How does a small protein grip a surface that is partly oily and partly polar? The site on this target, a DUF1659 domain-containing protein from Clostridia, combines a helix rich in nonpolar side chains with strands and loops bearing charges and amides. A binder must fit that shape while compensating any polar group it takes away from water.

Target sequence: MAVEVRPTVTRLRINMDYGTDANGRKLTRSKSFNNVKPDAADQTIFDVAIALADLQEHPVTAIRKVSESDLVEA

Starting minibinder, 79 residues: DNLSEREKDKASAAKLIALLKFIKELIKKGIKFTVTITDGKESMTFPASGDVTLNDNADALDKAIITYASGEKVEIPLN

This is the structural model for those sequences.
């Protein structure tokens, strides 16, 4: 039995530091950019993410590629 | 959401990066403007200041329209 990995969804997610709330808890926000092609080069994704990060008013703490895949029998 | 095709993806990503850098230069110069980004079906408009968001509903970006305070508009193709 052979199992294939079938990529389905890839997102670019940018996490940002929004400071702390009144209770001292860290506030974070993320913005997701859907419909990134699963075969897009990581360098290309990163270059776009850096350009987006440079426009944000809040410090970007992470640039994350989120990939989902199905496991299917070949 | 704006990286849709292999070789075309690299060219489109470069156009998007150039747009974002141009926006940053306008912000640095203190120029007031808004940006409207469209995928050919729907459009998003946001001010030049604050957090910039490409809506998660955009499938492929077609163009950006920069509207200056004077009312002048500049279209920048992203596809």
């Amino acid at each position: 039995m052979a199992v294939e990995v079938r990529p389905t969804v890839t997102r670019l997610r940018i996490n940002m530091d929004y400071g702390t709330d009144a209770n001292g808890r860290k506030l974070t926000r993320s913005k997701s950019f859907n419909n990134v092609k699963p075969d897009a080069a990581d360098q290309t994704i990163f270059d776009v993410a850096i350009a987006l990060a440079d426009l944000q008013e809040h410090p970007v703490t992470a640039i994350r590629k989120v990939s989902e895949s199905d496991l299917v029998e070949a | 959401d704006n990286l849709s095709e292999r070789e075309k993806d690299k060219a489109s990503a470069a156009k998007l990066i150039a747009l974002l850098k141009f926006i940053k230069e306008l912000i640095k110069k203190g120029i007031k403007f808004t940006v409207t980004i469209t995928d050919g079906k729907e459009s998003m408009t946001f001010p030049a200041s604050g957090d910039v968001t490409l809506n998660d509903n955009a499938d492929a970006l077609d163009k950006a329209i920069i509207t200056y305070a004077s009312g002048e508009k500049v279209e920048i193709p992203l596809n």

All structures and binding outcomes here are predictions from a computer model, not measurements. Each mutant carries substitutions in the binder and is compared with the parent sequence, meaning the best design so far.

## Mutant 1

What happens when I23P in the binder's first helix is paired with L54V in its third strand?

Prediction: Binding is much weaker, and the parent sequence stays. In the parent, Ile23 rests against target Leu55, while Leu54 meets target Phe33 and Leu52. The mutant has no reliable modelled position on the target. Proline may disrupt the helix and valine may fall short of its partners, but their effects cannot be separated.

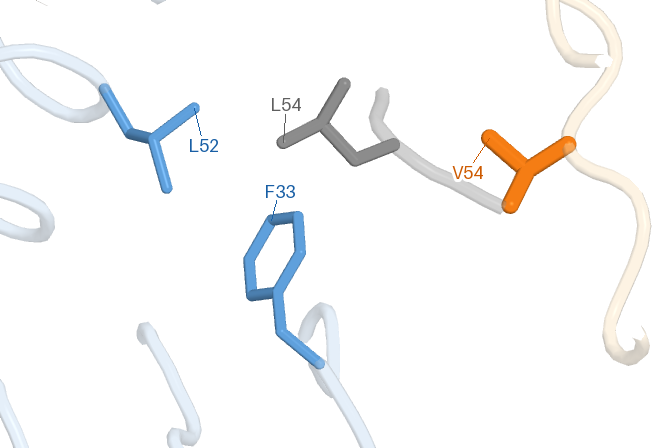
L54V overlaid on the parent's pose, with the old side chain gray, the new one orange and target Phe33 and Leu52 blue. Throughout, dashed lines are the polar contacts of just the one model drawn; some don't hold up in repeat predictions, and the text doesn't count them.

## Mutant 2

How do L20A and I23E, a helical turn apart, affect binding?

Prediction: The pair is expected to be severely damaging and is dropped. Binder Leu20 ordinarily nestles among target Ala51, Leu52 and Leu55, the last of which Ile23 also covers. No dependable complex emerges, but alanine plausibly leaves a hollow while glutamate brings a charge to an oily surface.

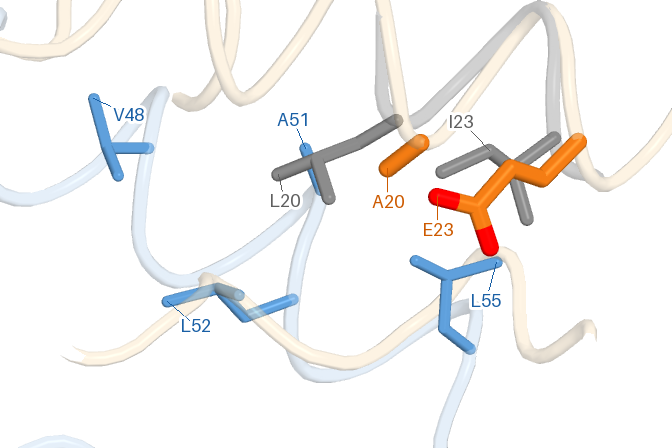
L20A and I23E on the parent's pose, beside target Val48, Ala51, Leu52 and Leu55.

## Mutant 3

What follows from N2V and K24D, both in the first helix?

Prediction: A large loss is computed, so neither is kept. Binder Asn2 has no lasting target contact, whereas Lys24 lies against target Asp54 and Leu55. The mutant's placement is uncertain, but K24D is the likelier cause: it removes lysine's long carbon chain and sets one acid near another.

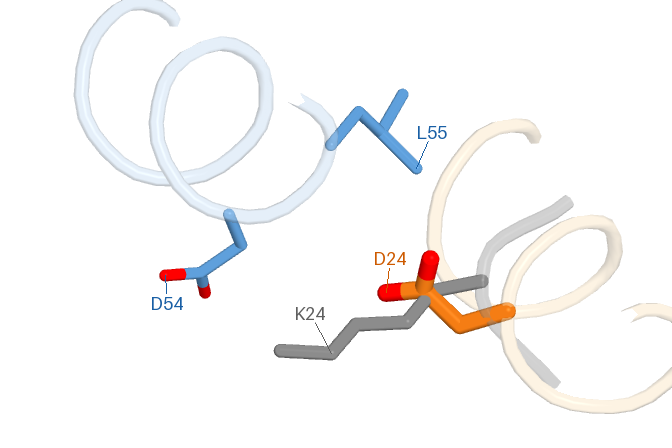
K24D on the parent's pose, with target Asp54 and Leu55.

## Mutant 4

Suppose the same helix takes I17L and L20K. What should we expect?

Prediction: Modelled binding is far weaker, and the parent sequence stands. Its Ile17 sits against target Asp47, Val48 and Ala51, next to the patch that binder Leu20 covers. The mutant cannot be placed with confidence. Burying a lysine charge probably costs more than exchanging isoleucine for its isomer, though neither is tested alone.

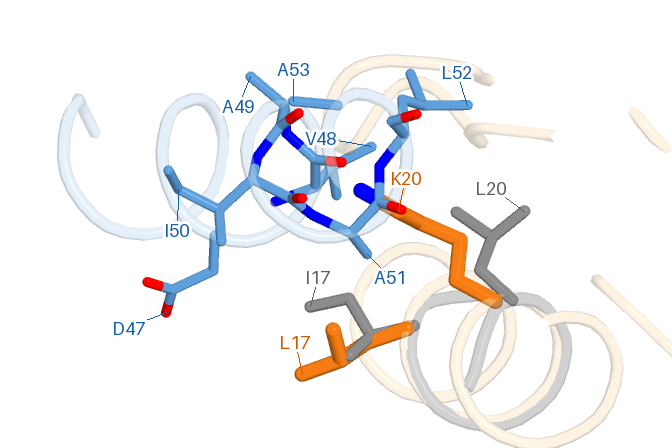
I17L and L20K on the parent's pose, along the target stretch from Asp47 to Ala53.

## Mutant 5

What about two valines in the helix, L20V and I23V?

Prediction: This mutant is expected to bind much worse and is set aside. The parent's contacts with target Ala51, Leu52 and Leu55 give way to an unresolved arrangement. Valine is nonpolar, but shorter than either original and less suited to helices than leucine, suggesting that oiliness alone is insufficient here.

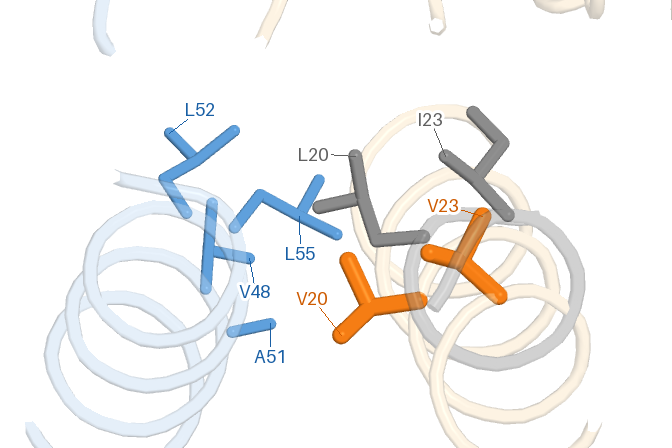
L20V and I23V near target Val48, Ala51, Leu52 and Leu55.

## Mutant 6

How does the binder fare with L20W in the helix and D51R in a loop?

Prediction: It suffers a large predicted loss, and the parent is retained. Binder Asp51 originally hydrogen-bonds to target Tyr18, His58 and the backbone of Glu57, despite that residue's like charge. Arginine cannot accept hydrogen bonds as aspartate does, and tryptophan may crowd the target helix where leucine fits. Without a trustworthy mutant complex, both explanations remain inferences.

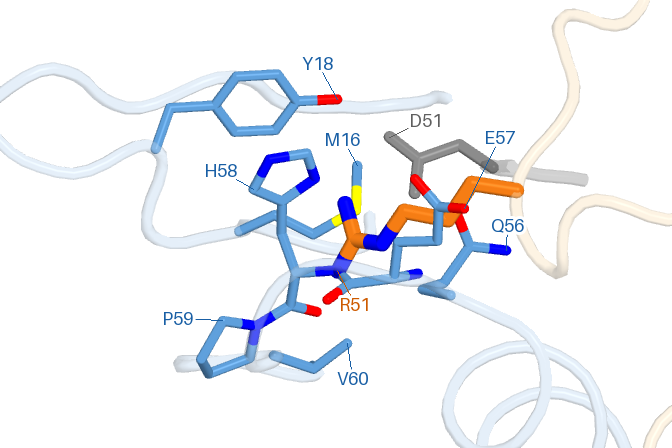
D51R on the parent's pose, among target residues including Tyr18, Glu57 and His58.

## Mutant 7

What comes of combining I17P in the helix with D56Y in a loop?

Prediction: The combination is computed to be highly damaging and goes no further. In the parent, Ile17 contacts the target helix and the backbone of Asp56 hydrogen-bonds to target Asn34. The mutant finds no convincing pose. Proline lacks the amide hydrogen that a helix relies on, making it a reasonable suspect, although tyrosine may contribute.

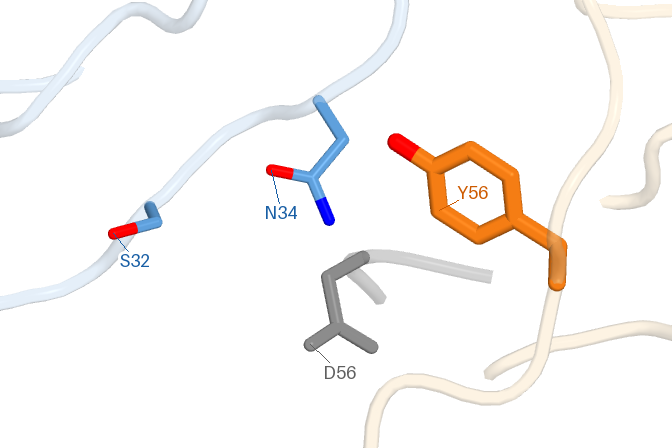
D56Y on the parent's pose, near target Ser32 and Asn34.

## Mutant 8

Where do R6K in the helix and T53D in the third strand leave us?

Prediction: Both are expected to be tolerated, with no clear gain, so the parent stays. Binder Arg6 grazes target Asp39, while Lys6 has no steady partner. Asp53 brushes target Lys31, as threonine does, and also Phe33.

Elsewhere, binder Lys24 gains a salt bridge to target Asp54, and Asp51 settles against target Lys31 and Gln56, but the backbone of binder Val52 loses its hydrogen bond to Gln56. These changes may offset one another.

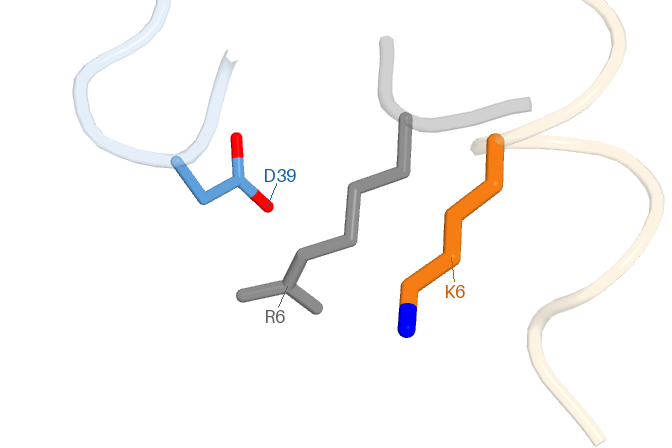
R6K beside target Asp39.

## Mutant 9

What if L20V is paired with the loop substitution A58L?

Prediction: The mutant is expected to bind more weakly and is not adopted. The parent has Leu20 against the target helix and a hydrogen bond from the Ala58 backbone to target Asn35; the mutant's contacts are uncertain. The loss is milder than with L20V and I23V, perhaps because Ile23 survives or because Leu58 compensates.

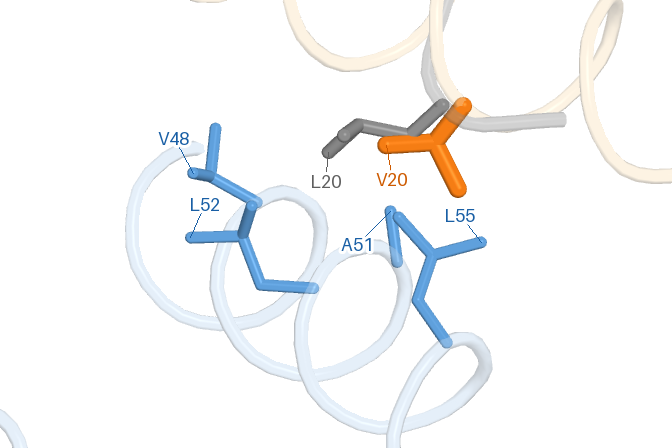
L20V with target Val48, Ala51, Leu52 and Leu55.

## Mutant 10

What do D1E at the chain's tip and K10E in the helix do?

Prediction: Computed binding is about the same, and the parent remains. Binder position 1 has no stable contact either way, and position 10 only skims target Thr44 with either charge, which may explain the tolerance. Hydrogen bonds to target Tyr18 and Gln56 and binder Leu54's contact with target Leu52 disappear, however, and the contacts do not explain why this costs so little.

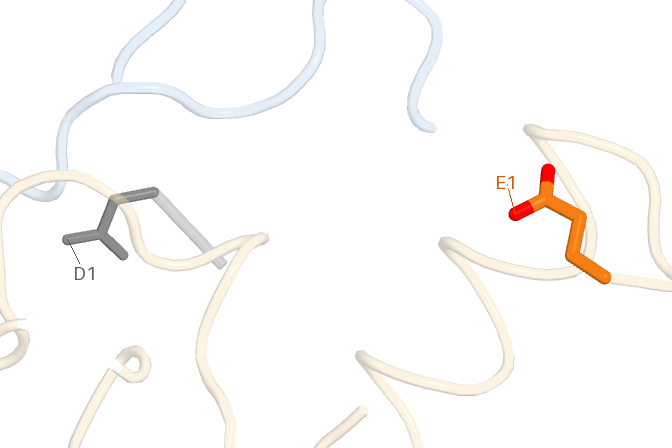
D1E with the old binder overlaid on the new pose and no target residue near enough to draw.

## Mutant 11

How does the helix respond to L20F and I27E?

Prediction: Modelled binding is much weaker, so both are discarded. Binder Leu20 fits against target Ala51, Leu52 and Leu55, and Ile27 just reaches Leu55. The mutant has no well-defined placement. A rigid ring may fit poorly where leucine sits, or glutamate may be unwelcome at the edge of this nonpolar patch.

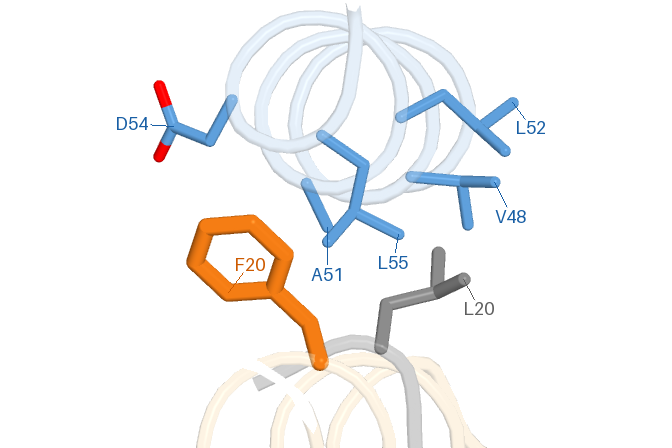
L20F on the parent's pose, facing target residues including Ala51, Leu52 and Leu55.

## Mutant 12

What results when K24D accompanies L54F?

Prediction: The result is a large predicted loss, leaving the parent in place. Its Lys24 contacts target Asp54 and Leu55, and its Leu54 contacts target Phe33 and Leu52; no reliable contacts can be assigned to the mutant. Both mutants containing K24D fare badly, which points toward charge repulsion without clearing phenylalanine.

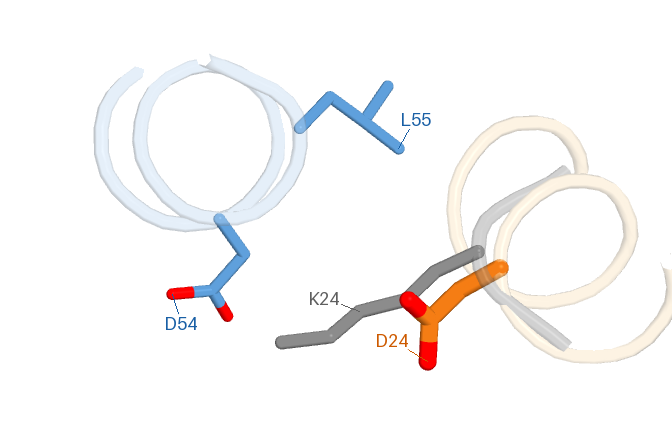
K24D overlaid on the parent's pose beside target Asp54 and Leu55.

## Mutant 13

What is the effect of D56M and D59L, in the loop after the third strand?

Prediction: The mutant is expected to bind better and becomes the parent sequence. Met56 lightly touches target Asn34 and Asn35, giving up the backbone hydrogen bond of Asp56. Binder position 59 goes from grazing target Asn35 to grazing Ala40, Thr44 and Val48.

Binder Asp51 also gains a salt bridge to target Lys31, and binder Asp9 no longer sits near the like charge of target Asp39, although Leu54 loses contact with target Leu52. The benefit may come from these electrostatic changes or from a less polar loop; neither substitution can claim it alone.

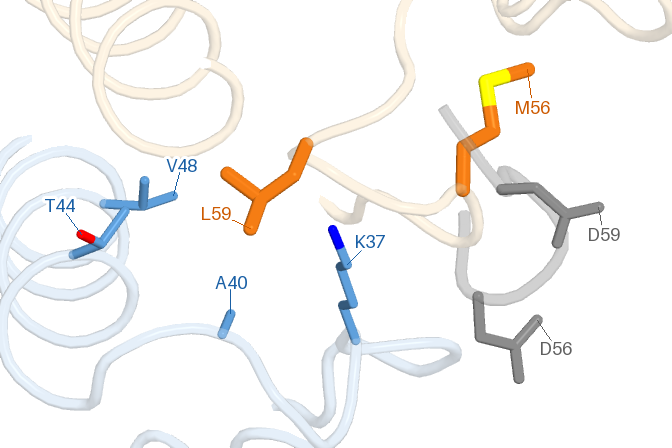
D56M and D59L, with the old binder on the new pose, near target Lys37, Ala40, Thr44 and Val48.

## Mutant 14

What happens with L54Y and N55D, where strand meets loop?

Prediction: The pair is computed to be tolerated, with binding little changed, and is not carried forward. Tyr54 keeps leucine's contact with target Phe33, reaches Lys31 and pairs its backbone with that of Asn34. Asp55 hydrogen-bonds to target Asn34, replacing the bond from the Asn55 backbone to target Asn35. An aromatic ring apparently fits at binder position 54 in this setting, yet added contacts need not bring a gain.

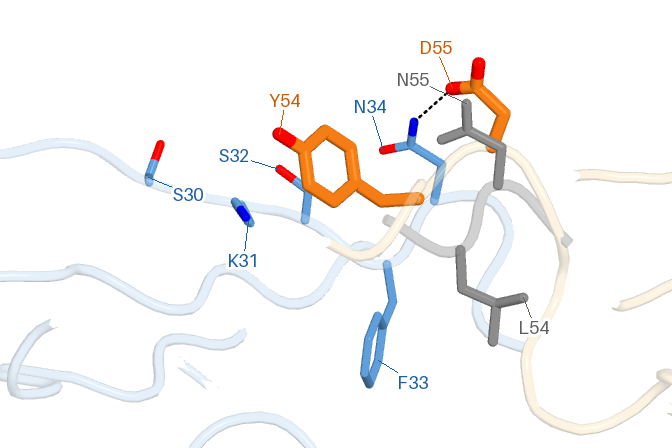
L54Y and N55D alongside target Ser30 through Asn34.

## Mutant 15

How do two loop substitutions, S49P and A58L, play out?

Prediction: They are expected to be advantageous, and both enter the parent sequence. Binder Ala58 hardly reaches target Val48, whereas Leu58 presses against both Val48 and Phe33. Pro49 brushes target Lys31, where serine has no steady contact.

The pose shifts: binder Met44 meets target Phe33, and the backbones of Ala48 and Gly50 hydrogen-bond to target Lys31, which loses its salt bridge to binder Asp51. Leucine may fill a nonpolar gap while proline steadies its loop. A58L also appears in a predicted loss alongside L20V, so any benefit seems to depend on context.

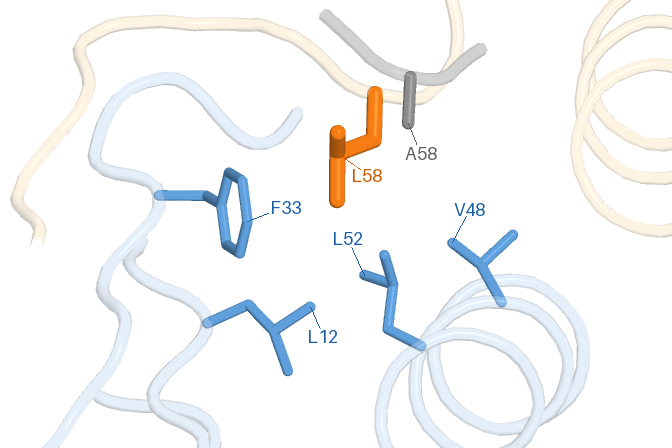
A58L among target Leu12, Phe33, Val48 and Leu52.

## Mutant 16

What should we make of I27L in the helix and T53Q in the strand?

Prediction: Modelled binding is essentially unchanged, and the parent is kept. Leu27 skims target Leu55 just as isoleucine does. Gln53 trades threonine's firmer contact with target Ser32 for glancing ones with Ser32 and Asn34, while the backbone of binder Asn55 gains a hydrogen bond to target Asn35. Both substituted positions seem peripheral enough to absorb these changes.

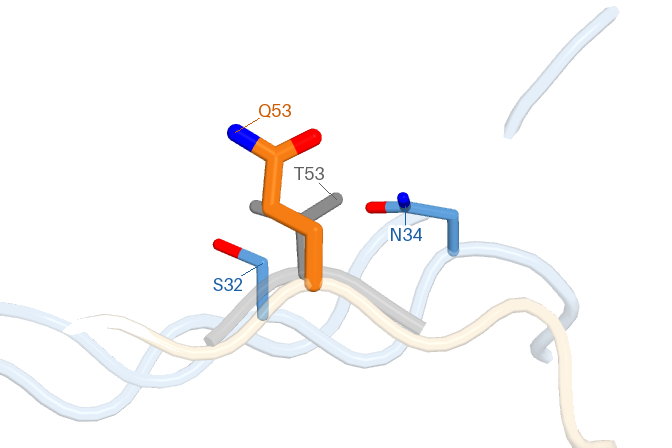
T53Q next to target Ser32 and Asn34.

## Mutant 17

What do the loop substitutions A48S and N55Q bring?

Prediction: They bring a predicted gain, and both are kept. Ser48 preserves alanine's backbone hydrogen bond to target Lys31. Binder Asn55 hydrogen-bonds to target Asn34, whereas Gln55 bonds through its backbone to Asn35, and binder Leu59 now rests on target Ile45. The loop may seat better, though the contributions are not isolated.

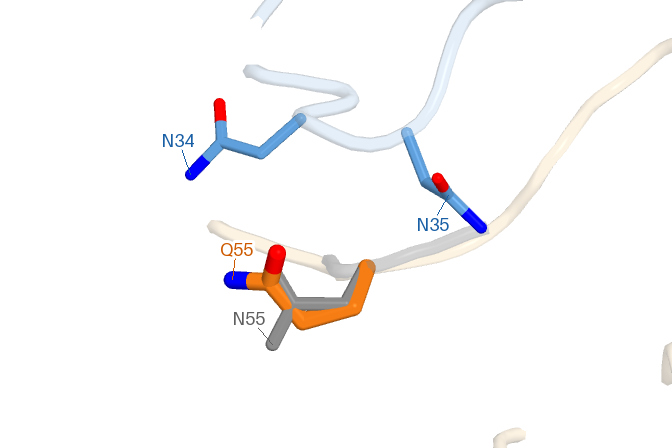
N55Q with target Asn34 and Asn35.

## What the target wants

Mutant 17 is the best design overall and is predicted to bind far more tightly than the start. It carries A48S, S49P, N55Q, D56M, A58L and D59L.

Final sequence: DNLSEREKDKASAAKLIALLKFIKELIKKGIKFTVTITDGKESMTFPSPGDVTLQMNLLALDKAIITYASGEKVEIPLN

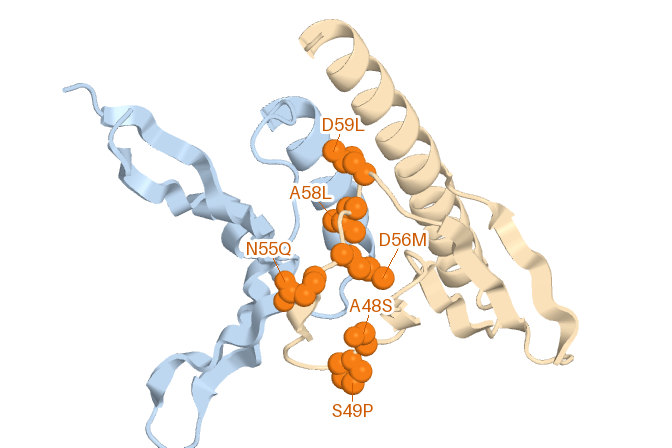
The whole final complex, with the target pale blue, the binder pale orange and side chains that differ from the start as orange spheres.

The predictions favor an intact binder helix that lays Ile17, Leu20 and Ile23 across target Val48, Ala51, Leu52 and Leu55, with the long side chain of binder Lys24 alongside. Every mutant replacing Leu20 is predicted to bind worse, though each carries another substitution too. Near the start of that helix, binder Glu5 and Asp9 form salt bridges with target Lys37.

They also favor backbone pairing, with binder Val52 and Leu54 running along target Ser30, Ser32 and Asn34, and the backbones of binder Ser48 and Gly50 holding target Lys31. Sizeable nonpolar side chains complete the interface: binder Met44, Leu54 and Leu58 gather on target Phe33, Phe46 meets target Leu55, and Leu59 covers target Thr44 and Ile45.

Binder positions 1, 6, 10 and 53 appear forgiving. The paired results argue against proline within the contact helix, charges facing the nonpolar patch, smaller or bulkier residues at binder position 20, and an acid at position 24 beside target Asp54.